The target is a polyisoprenoid-binding protein from Solirubrobacterales: MSTATTPITGTWTIDAVHSSVGFSVKHIVSRFRAGFEQVEGSFDADAGVLVGRAPVESIDVTQPDFRGHLLSPDFFDVANHPTIDFVSRELTLSPDGTATATGELTLLGVTKPVVATGEYTETTEGPAGTIFGLELEAKVDRHDFGLSWNMEAPGGRKVVGDEVTITVSLELLQQA

The starting design is a 66-residue minibinder: GEFDDNDLSYFLFLFAFGKPINLSEYSPEQIEMLKRAYIELRIFEDPNYSEDDFSEDDFEEFLSSR

A model of the two together, with the target as the first chain:
């Protein structure tokens, strides 16, 4: 590796403009995909602590009736649970470019352990200073958080799958 | 036209909530998406159902009987 890159040490802030959290879940044979913008938080690279918060109201579903349902008490219940939160207990950036995080996800007021894996970039210079990218993926069972809403086909079969794939794409800005 | 997974999910949502679906409020492209979602739901429910079994009358009856 080149000696020219800035090491990933110290405190980094999530750049909400260039960061997102997405999820997908099966609907019949296809996958429903949505995302949350305005992700806020920080990464302490020395301690391996990533703190992230996604405002539920930032969900990128635009059809008003579908959006209204997703924000309602039947789904994300935004009035009582306005954010989805994550705190890592450990986050490792390996020399081969892989990243692993273990921590806790809070959704609908329920906190559960989660493991995420992915990749990170070398640092580079962006318009606001030194940045790096962190991409992580995790899989959870939505019923563990009490998110049990489903649709039924006329014959009674459940349309929405149990497993949710969470994808996280962060741009992290070095804190001055 | 182009039909993505989220279009399917939205139209399956519309079917599930029992609100009236008035086809005159939808563009021809949206109506074709609604028909595609109905077909996918029928195949999901009955593996012997195929696209060739689609009937306009069955589709309209489904929309009125939900």
């Amino acid at each position: 590796m080149s000696t020219a890159t800035t090491p990933i040490t110290g405190t980094w802030t999530i750049d909400a403009v260039h960061s997102s959290v997405g999820f997908s879940v099966k609907h019949i044979v296809s996958r429903f995909r949505a995302g949350f913008e305005q992700v806020e938080g920080s990464f302490d690279a020395d301690a391996g602590v990533l703190v992230g918060r996604a405002p539920v109201e930032s969900i990128d579903v635009t059809q008003p009736d579908f959006r209204g349902h997703l924000l309602s008490p039947d789904f994300f219940d935004v009035a009582n649970h306005p954010t989805i939160d994550f705190v890592s207990r450990e986050l490792t950036l390996s020399p081969d470019g892989t990243a692993t995080a273990t921590g806790e996800l809070t959704l609908l007021g329920v906190t559960k352990p989660v493991v995420a894996t992915g990749e990170y970039t070398e640092t580079t210079e962006g318009p606001a200073g030194t940045i790096f990218g962190l991409e992580l993926e995790a899989k959870v069972d939505r019923h563990d958080f009490g998110l049990s809403w489903n649709m039924e086909a006329p014959g009674g079969r459940k349309v929405v799958g149990d497993e949710v794939t969470i994808t996280v794409s962060l741009e992290l800005l070095q804190q001055a | 036209g182009e039909f993505d997974d989220n279009d399917l999910s939205y139209f399956l949502f519309l079917f599930a909530f029992g609100k009236p679906i008035n086809l005159s409020e939808y563009s021809p492209e949206q109506i074709e998406m609604l028909k595609r979602a109905y077909i996918e739901l029928r195949i999901f429910e009955d593996p012997n159902y195929s696209e060739d079994d689609f009937s306009e009358d069955d589709f309209e009856e489904f929309l009125s009987s939900r």

The site on the target spans a strand region (His27, Ser30 to Arg33), a helical patch (Asp65, Phe66, His69) and loops that include Ile28, Val29, Gln63 and much of Trp149 to Val159. The binder meets it with its first two helices. All structures and binding effects here are model predictions, and experiments might show otherwise. Each candidate is compared with the parent sequence, the best design up to that point.

## Candidate 1

Asn6→Asp/Glu40→Ile/Glu45→Arg/Phe62→Lys gives a large predicted loss. In the parent, Asn6 and Glu45 hydrogen-bond to the target backbone at Arg33 and Gly155, while Glu40 and Phe62 only graze the target. The candidate has no reliable pose, and no single mutation can be blamed.

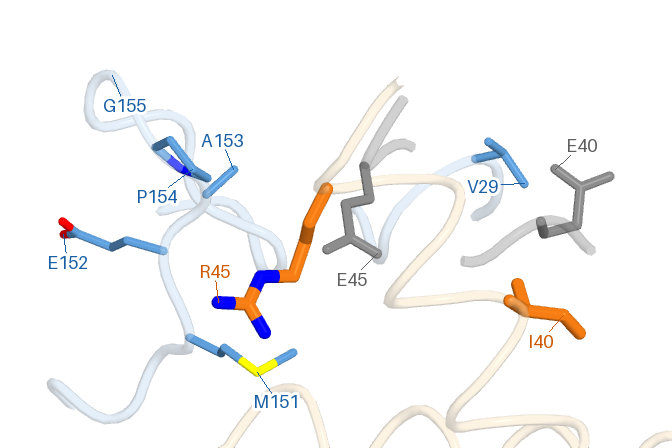
Glu45→Arg and Glu40→Ile near target Val29 and Met151 to Gly155, with old side chains gray, new ones orange and target residues blue. Each close-up shows one of several predicted models, with close polar atoms joined by dashes; the text follows the consensus of the predictions, so the two can differ.

## Candidate 2

Ser9→Leu makes the modelled interaction much weaker. Ser9, in helix 1, hydrogen-bonds to target His27 and rests against Phe32. Leucine's placement is uncertain, but its side chain cannot form that bond, which suggests that this spot needs a polar group.

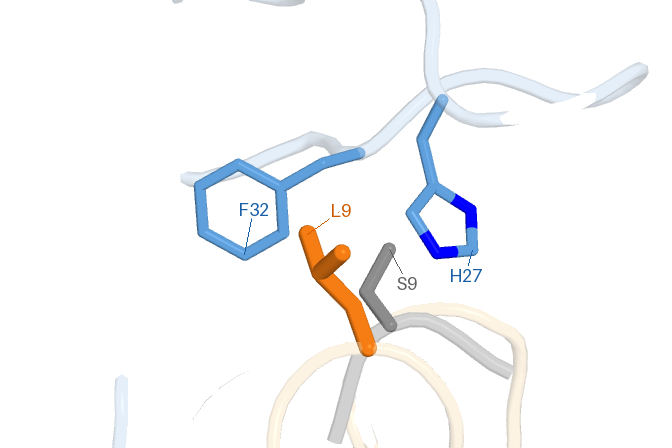
Ser9→Leu beside target His27 and Phe32.

## Candidate 3

Ser9→Pro/Tyr10→Phe/Phe44→Val is disfavored by the calculation. It removes the hydroxyls that can bond to target His27 and Asp65, along with the ring that lies against Ile28, Ala153 and Arg157 to Val159. Proline may also distort helix 1. No clear pose emerges to distinguish these explanations.

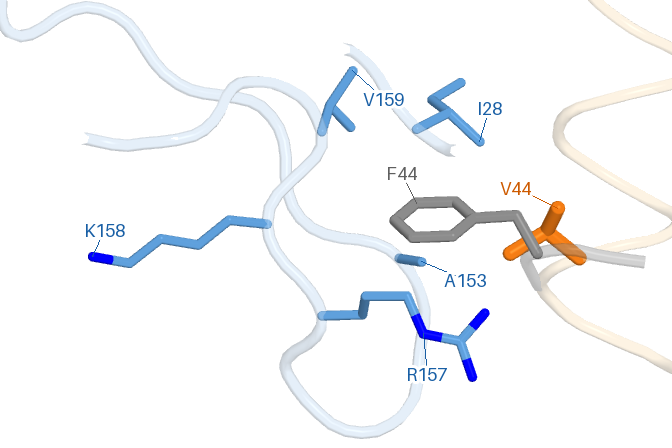
Phe44→Val with target Ile28, Ala153 and Arg157 to Val159.

## Candidate 4

With Leu12→Met/Leu41→Val, predicted binding is weaker. Leu12 covers target Ile28 and Met151, and Leu41, in helix 2, covers Ala153 and Pro154. Both replacements remain nonpolar, so shape or reach may be at fault, though the candidate cannot be placed with confidence.

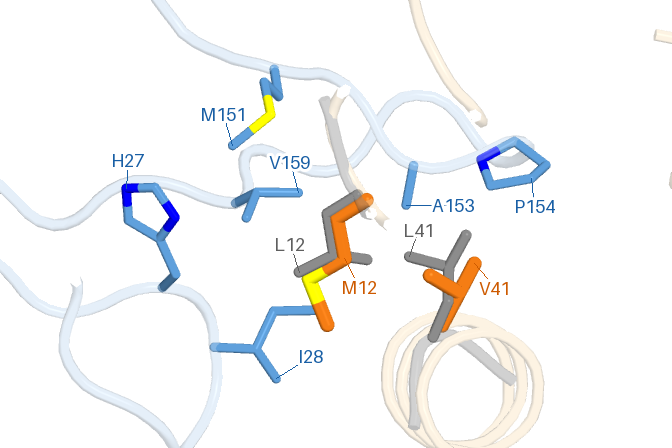
Leu12→Met and Leu41→Val near target Ile28, Met151, Ala153 and Pro154.

## Candidate 5

Glu45→Leu brings a predicted loss. The parent's glutamate lies against target Pro154 and hydrogen-bonds to the Gly155 backbone. A bulky nonpolar group may sit poorly beside this loop's polar backbone, although there is no dependable pose to check.

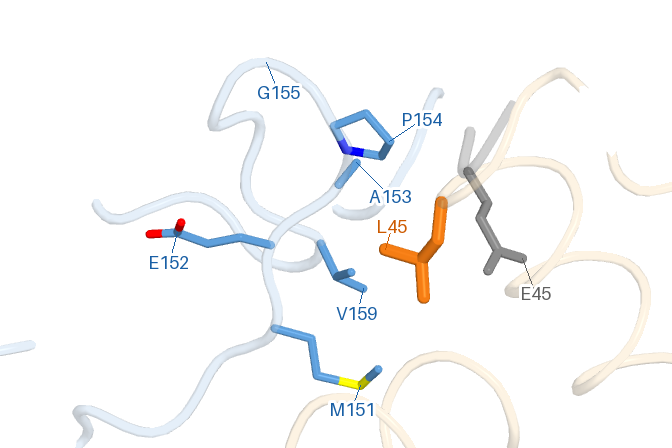
Glu45→Leu beside target Pro154 and Gly155.

## Candidate 6

The modelled interaction gets weaker with Tyr10→Trp. Tyrosine fits against target Gln63, Asp65 and Phe66 and hydrogen-bonds to Asp65. The binding mode becomes uncertain, perhaps because the wider indole cannot reproduce both the fit and the bond.

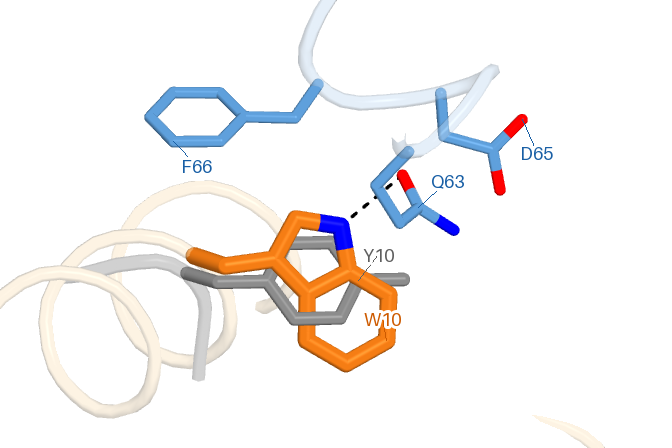
Tyr10→Trp with target Gln63, Asp65 and Phe66.

## Candidate 7

Asp5→Pro/Tyr10→Ala/Leu14→Asp/Phe17→Ile is strongly disfavored by the calculation. Helix 1 gives up its salt bridge to target Arg33 and the rings facing Phe66 and His69, while an acid arrives near target Asp65. Any of these could contribute, and the pose is unresolved.

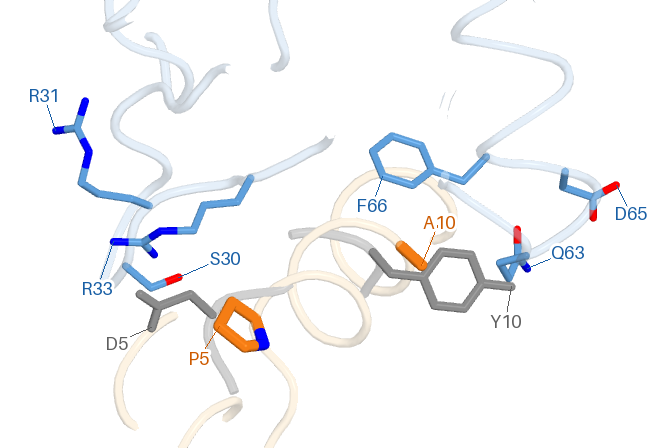
Tyr10→Ala and Asp5→Pro near target Arg33, Gln63, Asp65 and Phe66.

## Candidate 8

Predicted binding is weaker for Asn6→Phe/Phe13→His/Phe17→Leu. In the parent, Phe13 lies on target Asp65, Phe66 and His69, and Phe17 on His69 and Trp149. Reduced nonpolar coverage there, or losing Asn6's bond to the Arg33 backbone, could explain it, but no trustworthy pose results.

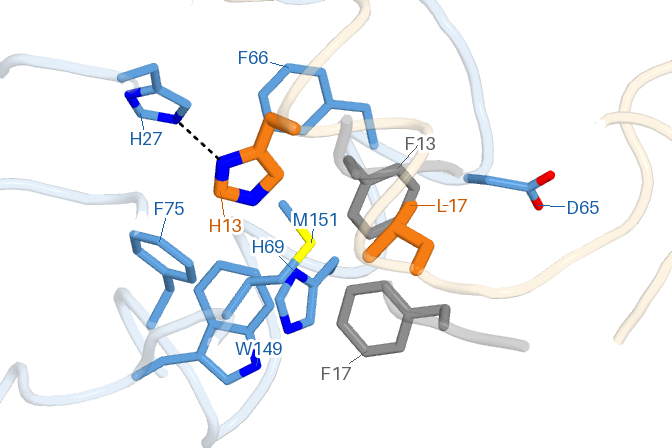
Phe13→His and Phe17→Leu near target Phe66, His69 and Trp149.

## Candidate 9

Glu45→Tyr is a predicted loss, again without a settled pose. Tyrosine can hydrogen-bond, yet it does not stand in for glutamate at target Pro154 and Gly155. As with leucine, a bulky, largely nonpolar side chain seems unsuited here.

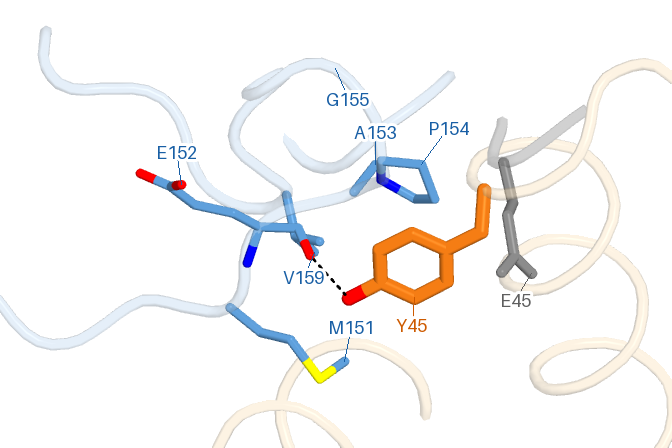
Glu45→Tyr beside target Pro154 and Gly155.

## Candidate 10

Asn6→Leu makes predicted binding far weaker. Asparagine nestles against target Phe32 and Arg33 and bonds to the Arg33 backbone. Leucine is similar in size but lacks the amide, so lost polar pairing is the likely cause, though its own pose is unreliable.

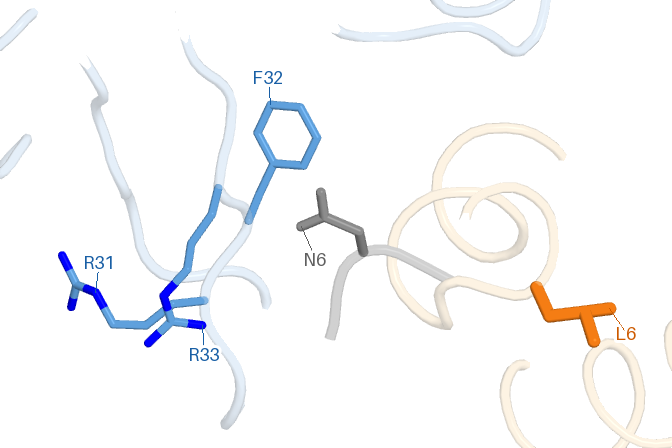
Asn6→Leu, overlaid on the parent's pose, with target Arg31, Phe32 and Arg33.

## Candidate 11

With Phe13→Trp, the modelled interaction gets stronger. Tryptophan keeps phenylalanine's contacts with target Asp65, Phe66 and His69, reaches Trp149 and adds a hydrogen bond to His69. The larger ring probably fills this aromatic patch more fully. This becomes the parent sequence.

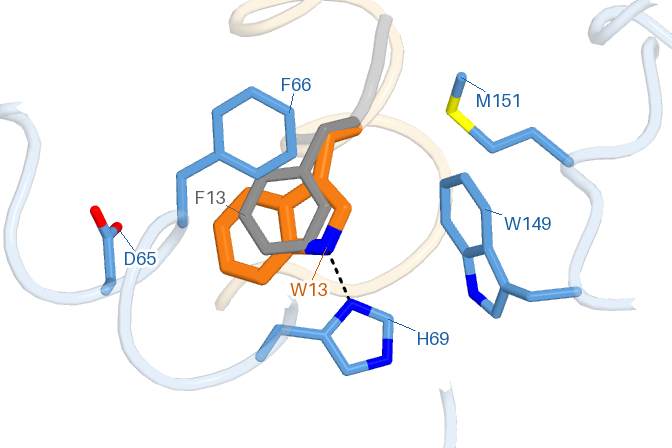
Phe13→Trp among target Asp65, Phe66, His69 and Trp149.

## Candidate 12

The calculation disfavors Leu41→Val/Glu45→Gln. Valine no longer holds contact with target Ala153 and Pro154, while glutamine touches both but lacks the bond to Gly155. Binder Phe44 also loses its backbone hydrogen bond to target Arg157, suggesting that helix 2 sits more loosely on the loop.

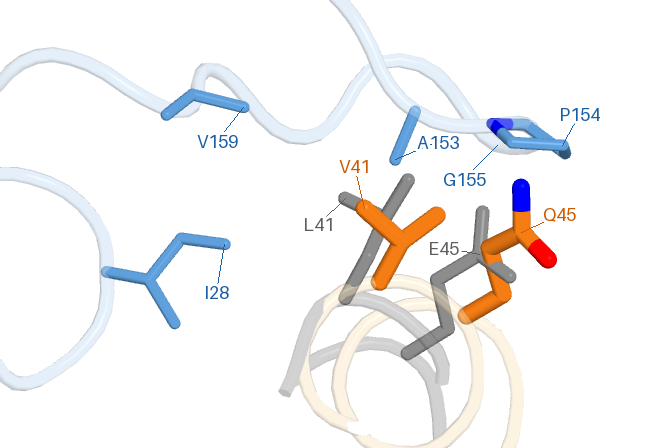
Glu45→Gln and Leu41→Val near target Ala153, Pro154 and Gly155.

## Candidate 13

Ala16→Leu/Glu40→Asn yields a predicted gain. Leu16 extends alanine's contact with target Met151 to Glu152 and Ala153, while binder Leu12 lets go of Met151. Position 40 only brushes target Ile28 and Val29, before and after. Added packing is plausible as the cause, but neither mutation is tried alone. Both are carried forward.

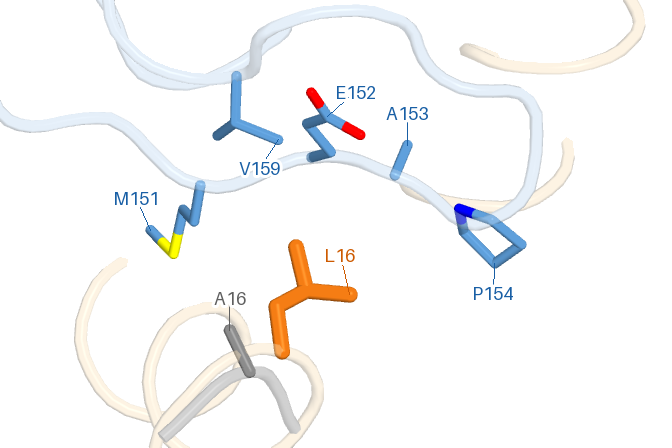
Ala16→Leu against target Met151, Glu152 and Ala153.

## Candidate 14

Asp5→Arg/Asn6→Gln/Leu41→Phe produces a large predicted loss. Arg5 replaces the acidic partner of target Arg33 with a like charge, which may repel it. The side chains facing the Arg33 backbone and the Pro154 loop also grow. With no credible pose, these effects cannot be separated.

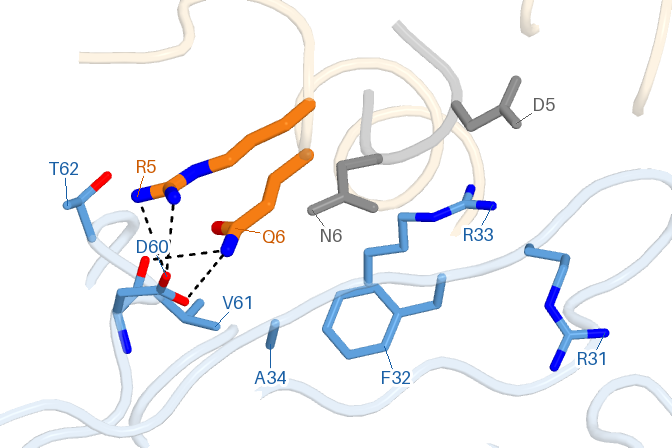
Asn6→Gln and Asp5→Arg near target Arg31, Phe32 and Arg33.

## Candidate 15

The modelled interaction gets much weaker with Asp5→Asn/Asn6→Gln/Leu8→Ser/Leu41→Phe. Neutral Asn5 loses the salt bridge to target Arg33, and binder Glu45 loses its bond to target Gly155. Gln6 keeps the Arg33 backbone bond and adds bonds to target Asp60, Phe41 keeps leucine's partners, and position 8 stays marginal. The new bonds evidently do not compensate, and the missing salt bridge is one possible cause.

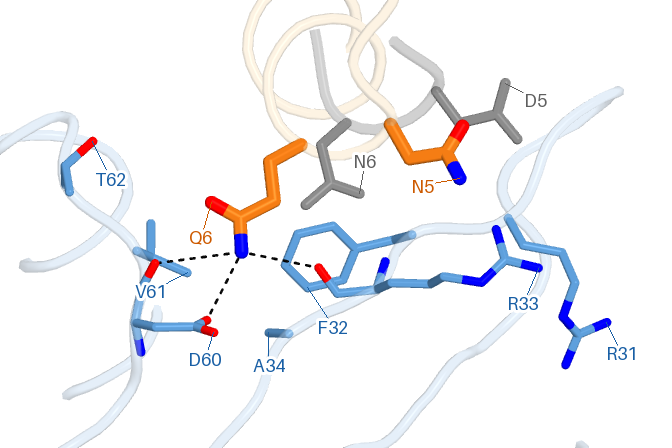
Asn6→Gln and Asp5→Asn with target Phe32, Arg33, Asp60 and Val61.

## Candidate 16

Ser9→Asn/Leu12→Glu/Leu41→Ile/Glu45→Ala is favored by the calculation. Asn9 retains serine's bond to target His27 and adds bonds to Ser30 and the Phe32 backbone. Glu12 keeps leucine's contact with Ile28 and also bonds to His27. Ile41 and Ala45 now touch only Pro154, so the Gly155 bond is dispensable in this combination. The richer polar network may outweigh the reduced loop contact. All four mutations enter the parent sequence.

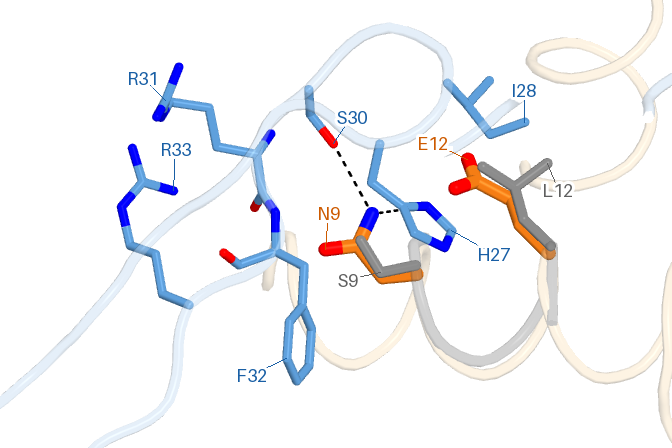
Ser9→Asn and Leu12→Glu with target His27, Ile28, Ser30 and Phe32.

## Candidate 17

Predicted binding is stronger with Asp5→Glu/Asp7→Glu/Leu8→Val. Glu5 preserves the salt bridge to target Arg33, Glu7 loses aspartate's faint touch on Gln63, and position 8 has no lasting target contact before or after. The contacts do not explain the gain. The mutations are kept.

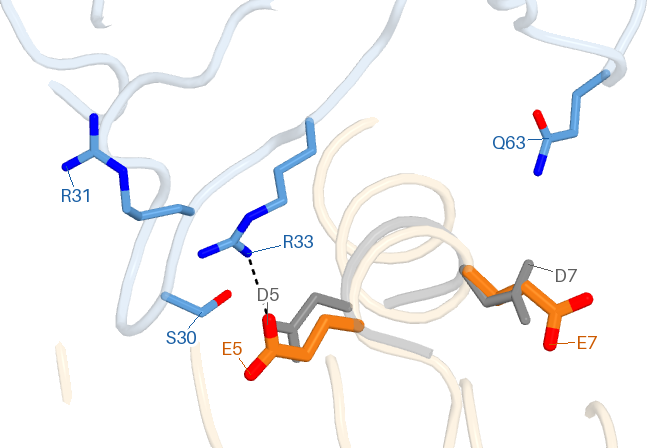
Asp5→Glu and Asp7→Glu near target Arg33 and Gln63.

## What the target wants

Candidate 17 is the best design overall, with a confidently modelled interface and predicted binding far stronger than at the start: GEFDENEVNYFEWLFLFGKPINLSEYSPEQIEMLKRAYINIRIFADPNYSEDDFSEDDFEEFLSSR

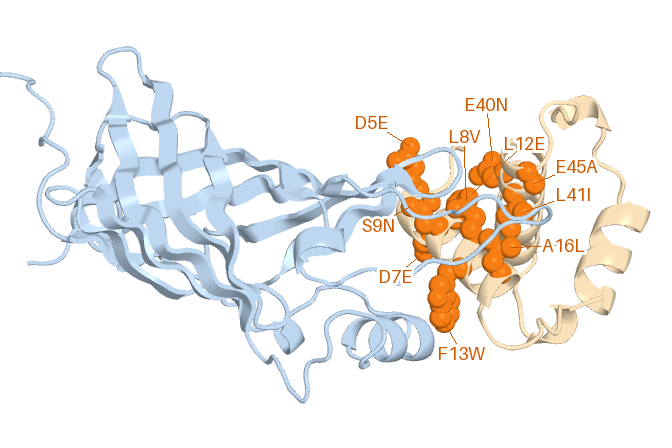
The final complex, with the target pale blue, the binder pale orange and side chains that differ from the start as orange spheres.

Along the target's strand region, the predictions favor polar binder residues: an acid at 5 for Arg33, asparagine at 6 for the Arg33 backbone, and hydrogen-bonding side chains such as Asn9 and Glu12 around His27 and Ser30.

At the target's helical patch and nearby Trp149 and Met151, they favor aromatic coverage from binder Tyr10, Trp13 and Phe17, with Leu16 alongside. Trp13 is the only gain isolated by a single mutation. In the final model it packs against Asp65, Phe66, His69 and Met151, without its earlier hydrogen bond.

On helix 2, Phe44 makes the broadest contact, spanning target Ile28, Ala153 and Arg157 to Val159, while Ile41 and a small Ala45 rest on Pro154.

The calculation disfavors leucine at 6 or 9, tryptophan at 10, and leucine or tyrosine at 45. Removing the acid at 5, or placing valine or phenylalanine at 41, also accompanies predicted losses, though only in combination with other mutations.